# Design review: a 65-residue minibinder for a PadR family regulator

The target is a PadR family transcriptional regulator from a candidate bacterial phylum, and the sequence here may cover only one domain of it. PadR proteins are bacterial DNA-binding regulators.

Target sequence: MNSLNRFVEPLLLFTLRERGSAHGYELLTGLQGHELTGVPIDGPALYRTLRVLERNGHVTSAWQTGRGPARRAYRLTAKGNRHLLEWRGVLAALQASLAGFVAAIDAERPEPPSPAPRSAPRRVAVGRGTTAGRRAPTGSGRTRAGQGSAVRETP

Starting binder: NNLKEIYKKEKKRSKEKLKKLFEENGYDEELLDQAIDDLEFLMDEIYEEFVEEEKERKKKEKKKQ

Predicted structure:
Amino acid sequence: MNSLNRFVEPLLLFTLRERGSAHGYELLTGLQGHELTGVPIDGPALYRTLRVLERNGHVTSAWQTGRGPARRAYRLTAKGNRHLLEWRGVLAALQASLAGFVAAIDAERPEPPSPAPRSAPRRVAVGRGTTAGRRAPTGSGRTRAGQGSAVRETP
Amino acid sequence: NNLKEIYKKEKKRSKEKLKKLFEENGYDEELLDQAIDDLEFLMDEIYEEFVEEEKERKKKEKKKQ
């Protein structure tokens, strides 16, 4: 599940862009609740990523001293911001590729025939789960994709 | 079989789009290599997931027949 920390880097860059400056605890806490990962971010991996980003000039850090315990604050550099923009382009391309792949699979699957009379033997044709019907007569009968459940008879 | 052909086509298309993105924007070529590796990894994982779903679907269809 958490086999790769491939995308910790762009998430860190994005977080620093939003916050302007942050210390490692704030970055770790902010990423822990991120829905994109689905799993907690590994603290050691985060700090390794920060070291690599700093070595490559994408991030700088400095000790905040003079008030309370010293803490290392991280900031995005101009080079780091350009790197983030390139990552955003890559991620958008990945999103489009995934969507295209799913669409290609869907186009090759046999679709069920039109909504045939579902258990025609029942006599009761109570429609449910219509979508996209904003006007009172939602008779178009075409359910858009979505939550409108097709009908199955209650067991 | 058909799923494998779809996978190959989309993977090739996606790599070409990524290369065009870098050429059009002048992005760092070292990032291109990393981006291609990431793309292939993600496409491979997604492909494997679909293969497993298809196997389960076929098992259910056979069982139902």
């Amino acid at each position: 599940m958490n086999s790769l920390n491939r995308f910790v880097e762009p998430l860190l860059l994005f977080t620093l862009r939003e916050r302007g400056s942050a210390h490692g605890y704030e970055l770790l806490t902010g990423l822990q609740g991120h829905e994109l990962t689905g799993v907690p971010i590994d603290g050691p991996a985060l700090y390794r990523t920060l070291r690599v980003l700093e070595r490559n000039g994408h991030v700088t850090s400095a000790w905040q001293t003079g008030r309370g315990p010293a803490r290392r604050a991280y900031r995005l550099t101009a080079k780091g911001n350009r790197h983030l923009l390139e990552w955003r382009g890559v991620l958008a391309a990945l999103q489009a590729s995934l969507a295209g792949f799913v669409a290609a699979i869907d186009a090759e699957r046999p679709e069920p025939p039109s909504p045939a009379p579902r258990s025609a033997p029942r006599r009761v044709a109570v429609g449910r789960g219509t979508t996209a019907g904003r006007r009172a007569p939602t008779g178009s009968g075409r359910t858009r994709a979505g939550q409108g459940s097709a009908v199955r008879e209650t067991p | 079989n058909n799923l494998k052909e779809i996978y190959k086509k989309e993977k090739k298309r996606s790599k070409e789009k990524l290369k065009k993105l870098f050429e059009e924007n002048g992005y760092d070529e070292e990032l291109l290599d990393q981006a291609i590796d990431d793309l292939e990894f993600l496409m491979d994982e997604i492909y494997e997931e679909f293969v497993e779903e298809e196997k389960e679907r076929k098992k259910k269809e056979k069982k139902k027949q």

The site lies mostly on target helices. One part comes from the N-terminal region (S3, R6, F7, E9), and a longer stretch runs from H83 through W87, V90, L94 and F101 to E108. The loop residues R109, P110 and P112 complete it. The surface is largely nonpolar, with charged residues at its edges.

The binder meets it with two helices joined by a short loop. At the start, binder I6, Y7, M43 and I46 gather around target F101, L31 lies against W87, and D38 pairs with R6.

Both the structures and the binding outcomes below are computed, and no experiment has tested them. Each trial is compared with the reference, meaning the best design so far.

## Trial 1: Y27R and L31H

Two changes come together: Y to R at position 27, in the binder's loop, and L to H at position 31, early in its second helix. In the reference, Y27 rests on target E86, while L31 covers H83, E86 and W87.

Swapping in both changes is predicted to leave a weaker binder of the target, so the reference stands. The model places neither new side chain reliably. Trading nonpolar L31 for a more polar histidine beside W87 may contribute, but the pair cannot be separated.

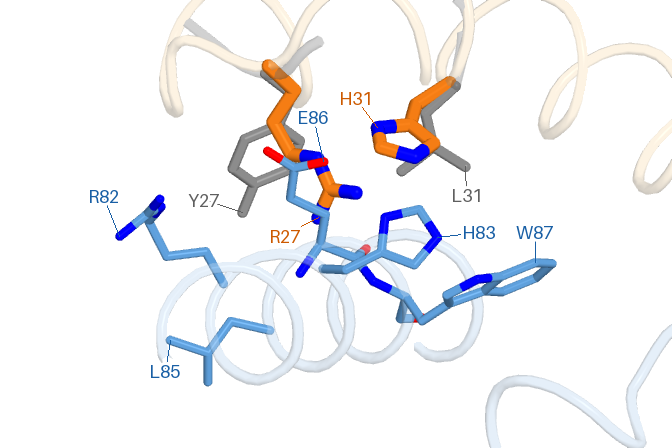
Close-up of Y27R and L31H laid onto the earlier design's pose, with the old side chains gray, the new ones orange and target residues R82, H83, L85, E86 and W87 blue. These views use one predicted model apiece and draw its polar contacts as dashes; the text goes by what most predictions agree on, which may be fewer bonds.

## Trial 2: E10R

The change is E to R at position 10, in the binder's first helix. E10 lies against target F101.

Status of E10R: predicted affinity is improved over the reference, and R10 carries forward. The arginine contacts both F101 and A104, and the pose shifts. Binder D28 gains a backbone hydrogen bond to E86 and Q34 reaches W87, while I6 loses A104 and F41 loses L4. A likely reason is that the longer arginine covers more of this surface than glutamate does.

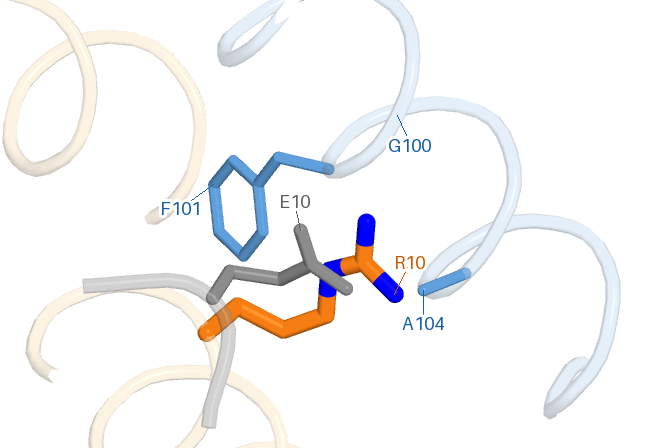
Close-up of E10R with target residues G100, F101 and A104.

## Trial 3: L21W and M43Y

Here L becomes W at position 21 in the first helix, and M becomes Y at position 43 in the second. L21 only grazes target G89 and A93; M43 sits on F101.

Per the model, the pair probably impairs recognition of the target, and the reference is kept. Yet W21 now contacts G89 and V90, and Y43 touches L98 and F101 and hydrogen-bonds to S97, including its backbone. Binder I6 also gains F101. Against this, D28 loses its backbone bond to E86 and Y47 leaves F101. Those losses may outweigh the gains, though the contacts do not settle it or show which change matters more.

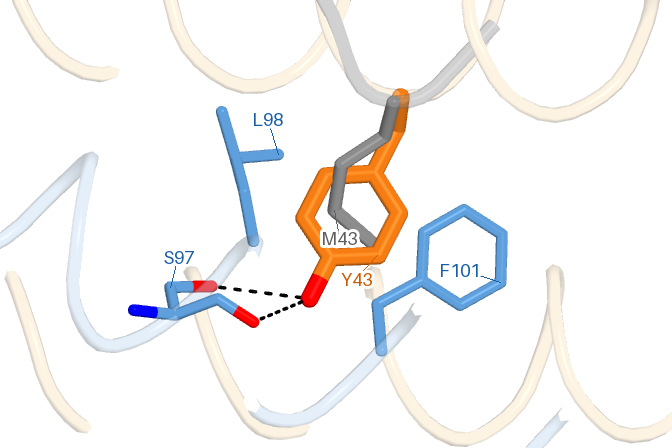
Close-up of M43Y with target residues S97, L98 and F101.

## Trial 4: S14N

The change is S to N at position 14, in the first helix, where S14 hydrogen-bonds to target S97.

The model lists the effect of S14N on binding as strongly unfavorable, and S14 stays. N14 still hydrogen-bonds to S97, now to its backbone, and packs against it. The pose moves, however: binder L31 loses E86 and V90, and D28 loses its backbone bond to E86. Q34 gains R6 and L39 gains L98. Perhaps the larger asparagine is hard to fit here without disturbing contacts elsewhere.

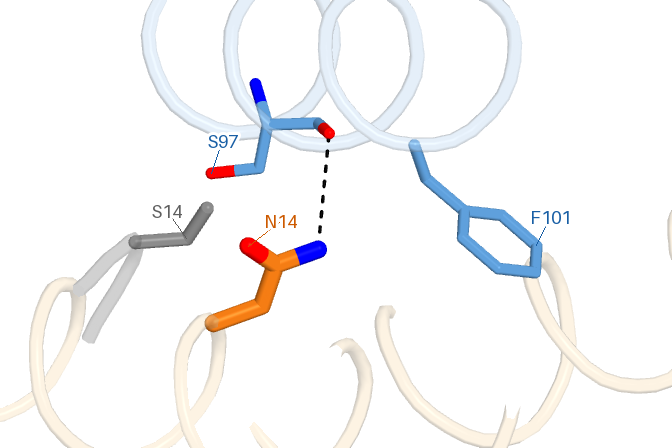
Close-up of S14N with target residues S97 and F101.

## Trial 5: R10W and Y27K

Two positions are revisited: R to W at position 10 and Y to K at position 27. R10 covers target F101 and A104, and Y27 rests on E86.

If the binder undergoes both changes, its complex with the target is expected to form less readily, so R10 and Y27 remain. W10 keeps F101 and A104 and adds G100, but K27 hardly meets E86, despite its opposite charge. The D28 backbone bond to E86 also goes. The weakened contact with E86 may be the cost, although the two changes cannot be told apart.

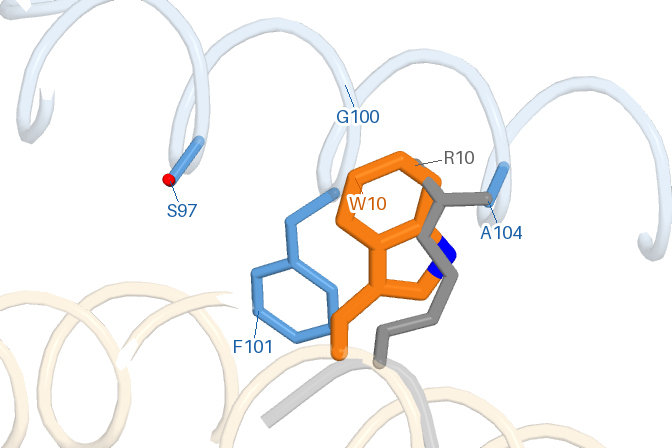
Close-up of R10W with target residues S97, G100, F101 and A104.

## Trial 6: E54W

The change is E to W at position 54, late in the second helix. E54 makes only marginal contact with target R109.

Swapping in E54W is predicted to leave a much weaker binder of the target, and the reference is unchanged. The model finds no dependable position for the tryptophan. One plausible factor is charge: the change removes a negative side chain close to a positive arginine.

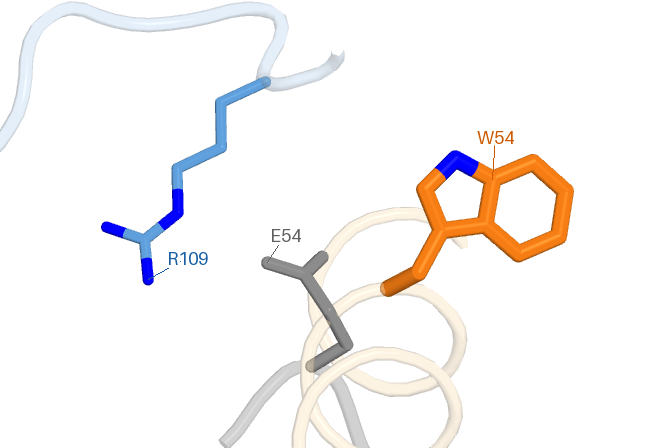
Close-up of E54W with target residue R109.

## Trial 7: D28Q

The change is D to Q at position 28, in the loop. The backbone of D28, not its side chain, hydrogen-bonds to target E86.

Status of D28Q: predicted affinity is greatly diminished versus the reference, which keeps D28. The model gives no reliable placement for Q28. Since the known contact comes from the backbone, which glutamine also has, the contacts do not explain the size of this drop.

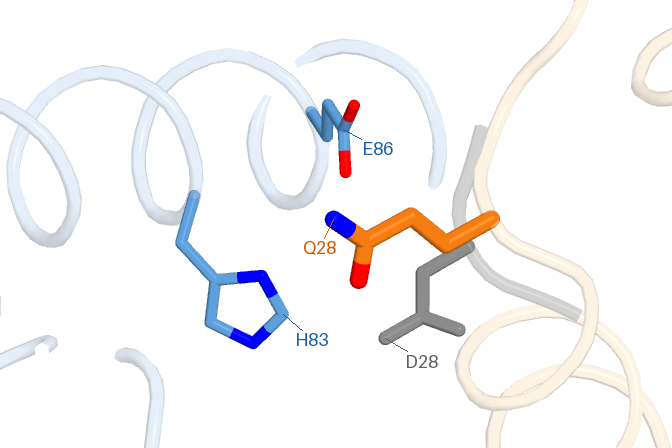
Close-up of D28Q with target residues H83 and E86.

## Trial 8: D38I

The change is D to I at position 38, in the second helix. D38 packs against target R6 and forms a salt bridge with it.

Per the model, D38I probably enhances recognition of the target, and I38 joins the reference. The salt bridge is gone, but I38 contacts F7, W87 and L94 as well as R6. With a shift in pose, binder L18 gains L94 and Y27 gains V90, while Y47 loses F101. The likely reason is that a nonpolar side chain suits these largely nonpolar neighbors better than a charged one.

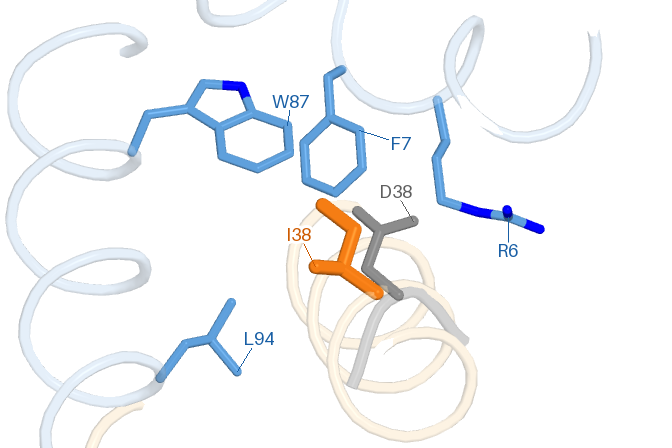
Close-up of D38I with target residues R6, F7, W87 and L94.

## Trial 9: D37W

The change is D to W at position 37, beside the new I38. In the current reference, D37 forms a salt bridge with target R6.

The model lists the effect of D37W on binding as unfavorable, so D37 stays. W37 packs against S3 and R6, but the salt bridge is lost and binder F41 no longer touches R6. Losing the charge pairing probably costs more than the added bulk returns.

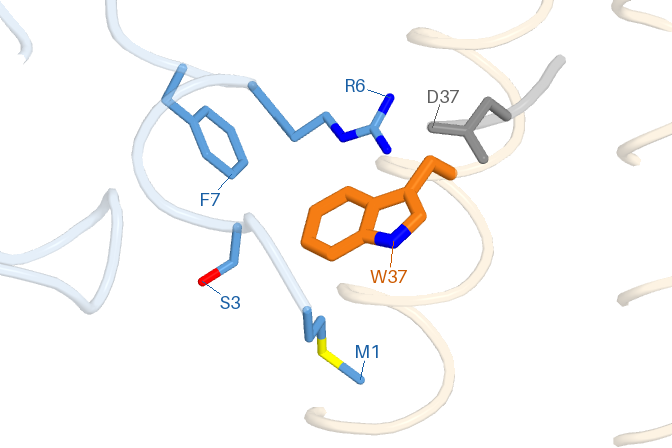
Close-up of D37W with target residues M1, S3, R6 and F7.

## Trial 10: L31F and E54D

Two changes come together: L to F at position 31 and E to D at position 54. L31 covers target H83, E86, W87 and V90, and E54 only brushes R109 and P110.

With both changes, the complex is expected to form more readily, and F31 and D54 enter the reference. F31 holds the same four residues, and D54 forms a salt bridge with R109. Binder I6 gains I105 and F50 gains V102, while Y27 loses V90, I46 loses V102 and the D28 backbone bond to E86 disappears. An aromatic ring beside W87 and the new charge pair are both plausible contributors; this trial cannot divide the credit.

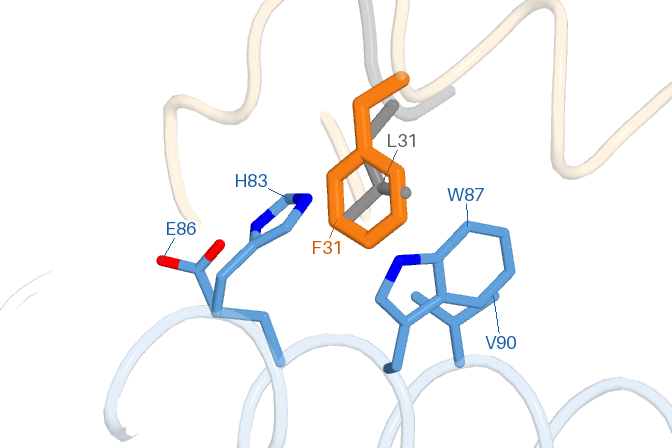
Close-up of L31F with target residues H83, E86, W87 and V90.

## Trial 11: Q34E

The change is Q to E at position 34, in the second helix. Q34 hydrogen-bonds to target E9 and packs on W87.

Swapping in Q34E is predicted to leave a far weaker binder of the target, and Q34 is retained. E34 still packs on W87, but it now sets a negative charge near that of E9. Repulsion in place of a hydrogen bond is the likely reason.

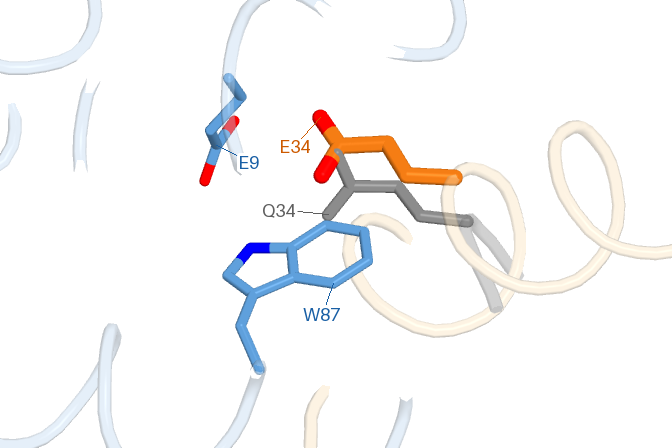
Close-up of Q34E with target residues E9 and W87.

## Trial 12: F22W

The change is F to W at position 22, in the first helix, where F22 packs on target V90.

Status of F22W: predicted affinity is diminished versus the reference, so F22 stays. W22 makes no lasting contact with the target, although binder Y27 regains V90. The larger tryptophan probably fits this spot less well than phenylalanine.

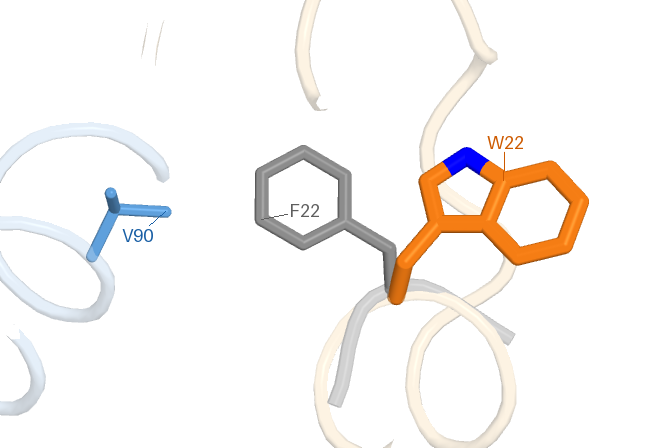
Close-up of F22W with target residue V90.

## Trial 13: F31Y

The change is F to Y at position 31, which adds one hydroxyl to the ring that covers target H83, E86, W87 and V90.

Per the model, F31Y probably impairs recognition of the target severely, and F31 is kept. The tyrosine has no trustworthy placement. The added polar group may sit poorly near W87 and V90, but without a clear pose this is tentative.

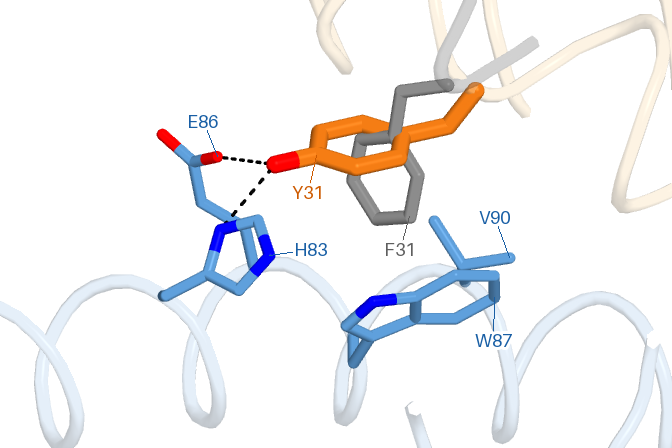
Close-up of F31Y with target residues H83, E86, W87 and V90.

## Trial 14: I46V

The change is I to V at position 46, in the second helix. I46 packs on target L98 and F101.

The model lists the effect of I46V on binding as null, and the reference keeps I46. The shorter V46 holds F101 but lets go of L98, while binder Y47 gains F101. That gain may offset the loss.

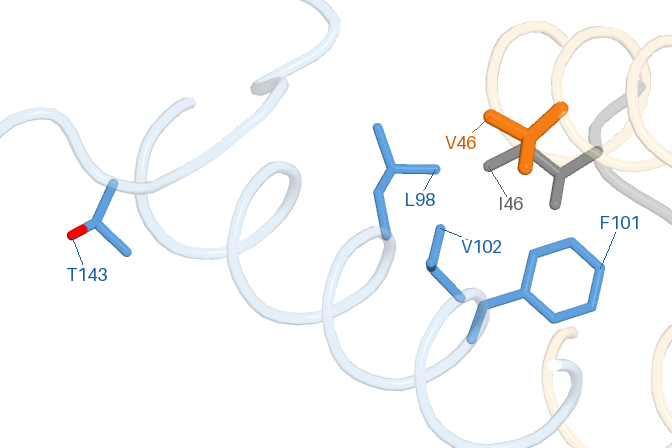
Close-up of I46V with target residues L98, F101, V102 and T143.

## Trial 15: L39Y

The change is L to Y at position 39, in the second helix, where L39 packs on target L94.

With L39Y, the complex is expected to form about as readily, and L39 stays in the reference. Y39 keeps L94, adds S97 and L98, and hydrogen-bonds to S97. Binder F41 gains L4, M43 gains L98, and R57 no longer sits close to the like-charged R109. Why these additions bring no predicted benefit is not clear from the contacts.

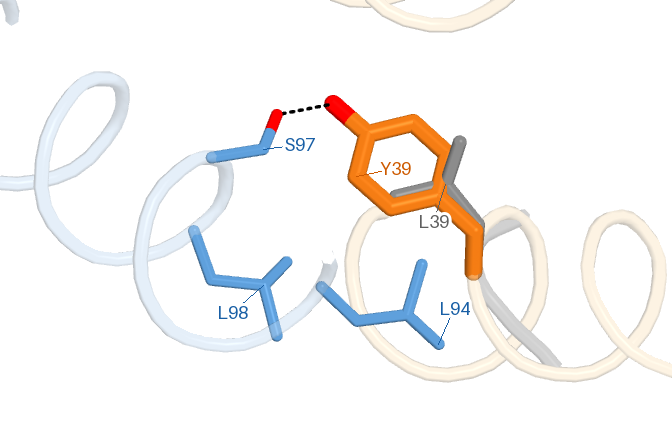
Close-up of L39Y with target residues L94, S97 and L98.

## Trial 16: F31V

The change is F to V at position 31, again replacing the ring over target H83, E86, W87 and V90.

Swapping in F31V is predicted to leave a much weaker binder of the target, so F31 remains. V31 touches only W87. Binder F41 gains L4, but I6 loses I105 and I46 loses L98. The small valine probably cannot cover the surface that phenylalanine does.

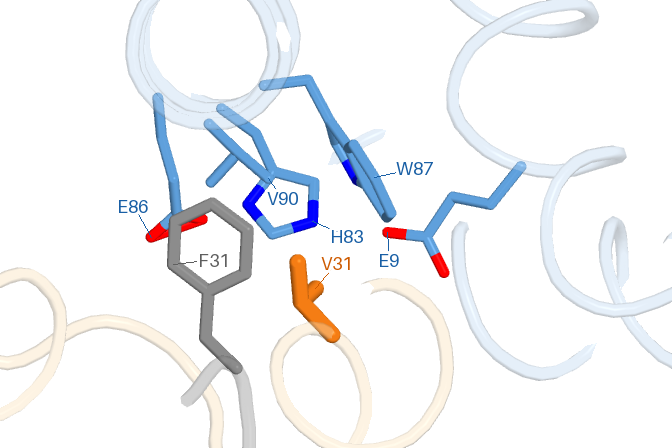
Close-up of F31V with target residues E9, H83, E86, W87 and V90.

## The resulting design

The best design overall is the one reached with L31F and E54D, which also carries E10R and D38I. It is predicted to bind far better than the starting binder.

Final binder: NNLKEIYKKRKKRSKEKLKKLFEENGYDEEFLDQAIDILEFLMDEIYEEFVEEDKERKKKEKKKQ

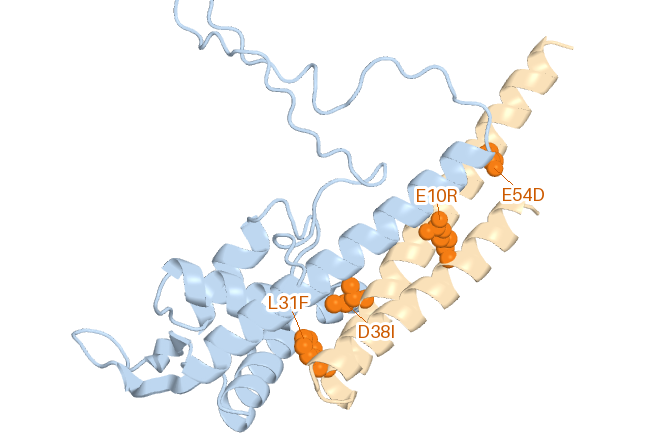
The whole final complex, with the target pale blue, the binder pale orange and the side chains that differ from the start shown as orange spheres.

## What this target wants from a binder

The predictions favor a broad nonpolar core with charges matched at its edges. Binder position 31 matters most clearly: over target H83, E86, W87 and V90, phenylalanine is favored, while tyrosine and valine are both predicted to be much worse. Leucine also serves there, but its comparison with phenylalanine is blurred by the accompanying change at position 54.

Next to it, position 38 favors a nonpolar side chain such as isoleucine against F7, W87 and L94. Position 22 favors phenylalanine over tryptophan against V90. Around F101, arginine at position 10 is favored over glutamate, with I6, Y7, M43 and I46 completing the contact. Positions 39 and 46 look tolerant, since L39Y and I46V change little.

At the edges, charge and polarity count. D37 suits R6, and a neutral, hydrogen-bonding Q34 suits E9, where a negative charge is best avoided. Near R109, acidic residues at positions 53 and 54 make sensible partners, though the benefit of aspartate over glutamate at 54 is not isolated.

The predictions also advise against tryptophan at positions 37 and 54, and against altering S14 or D28 as tried here. Extra contacts alone are a poor guide: several changes add them without any predicted gain.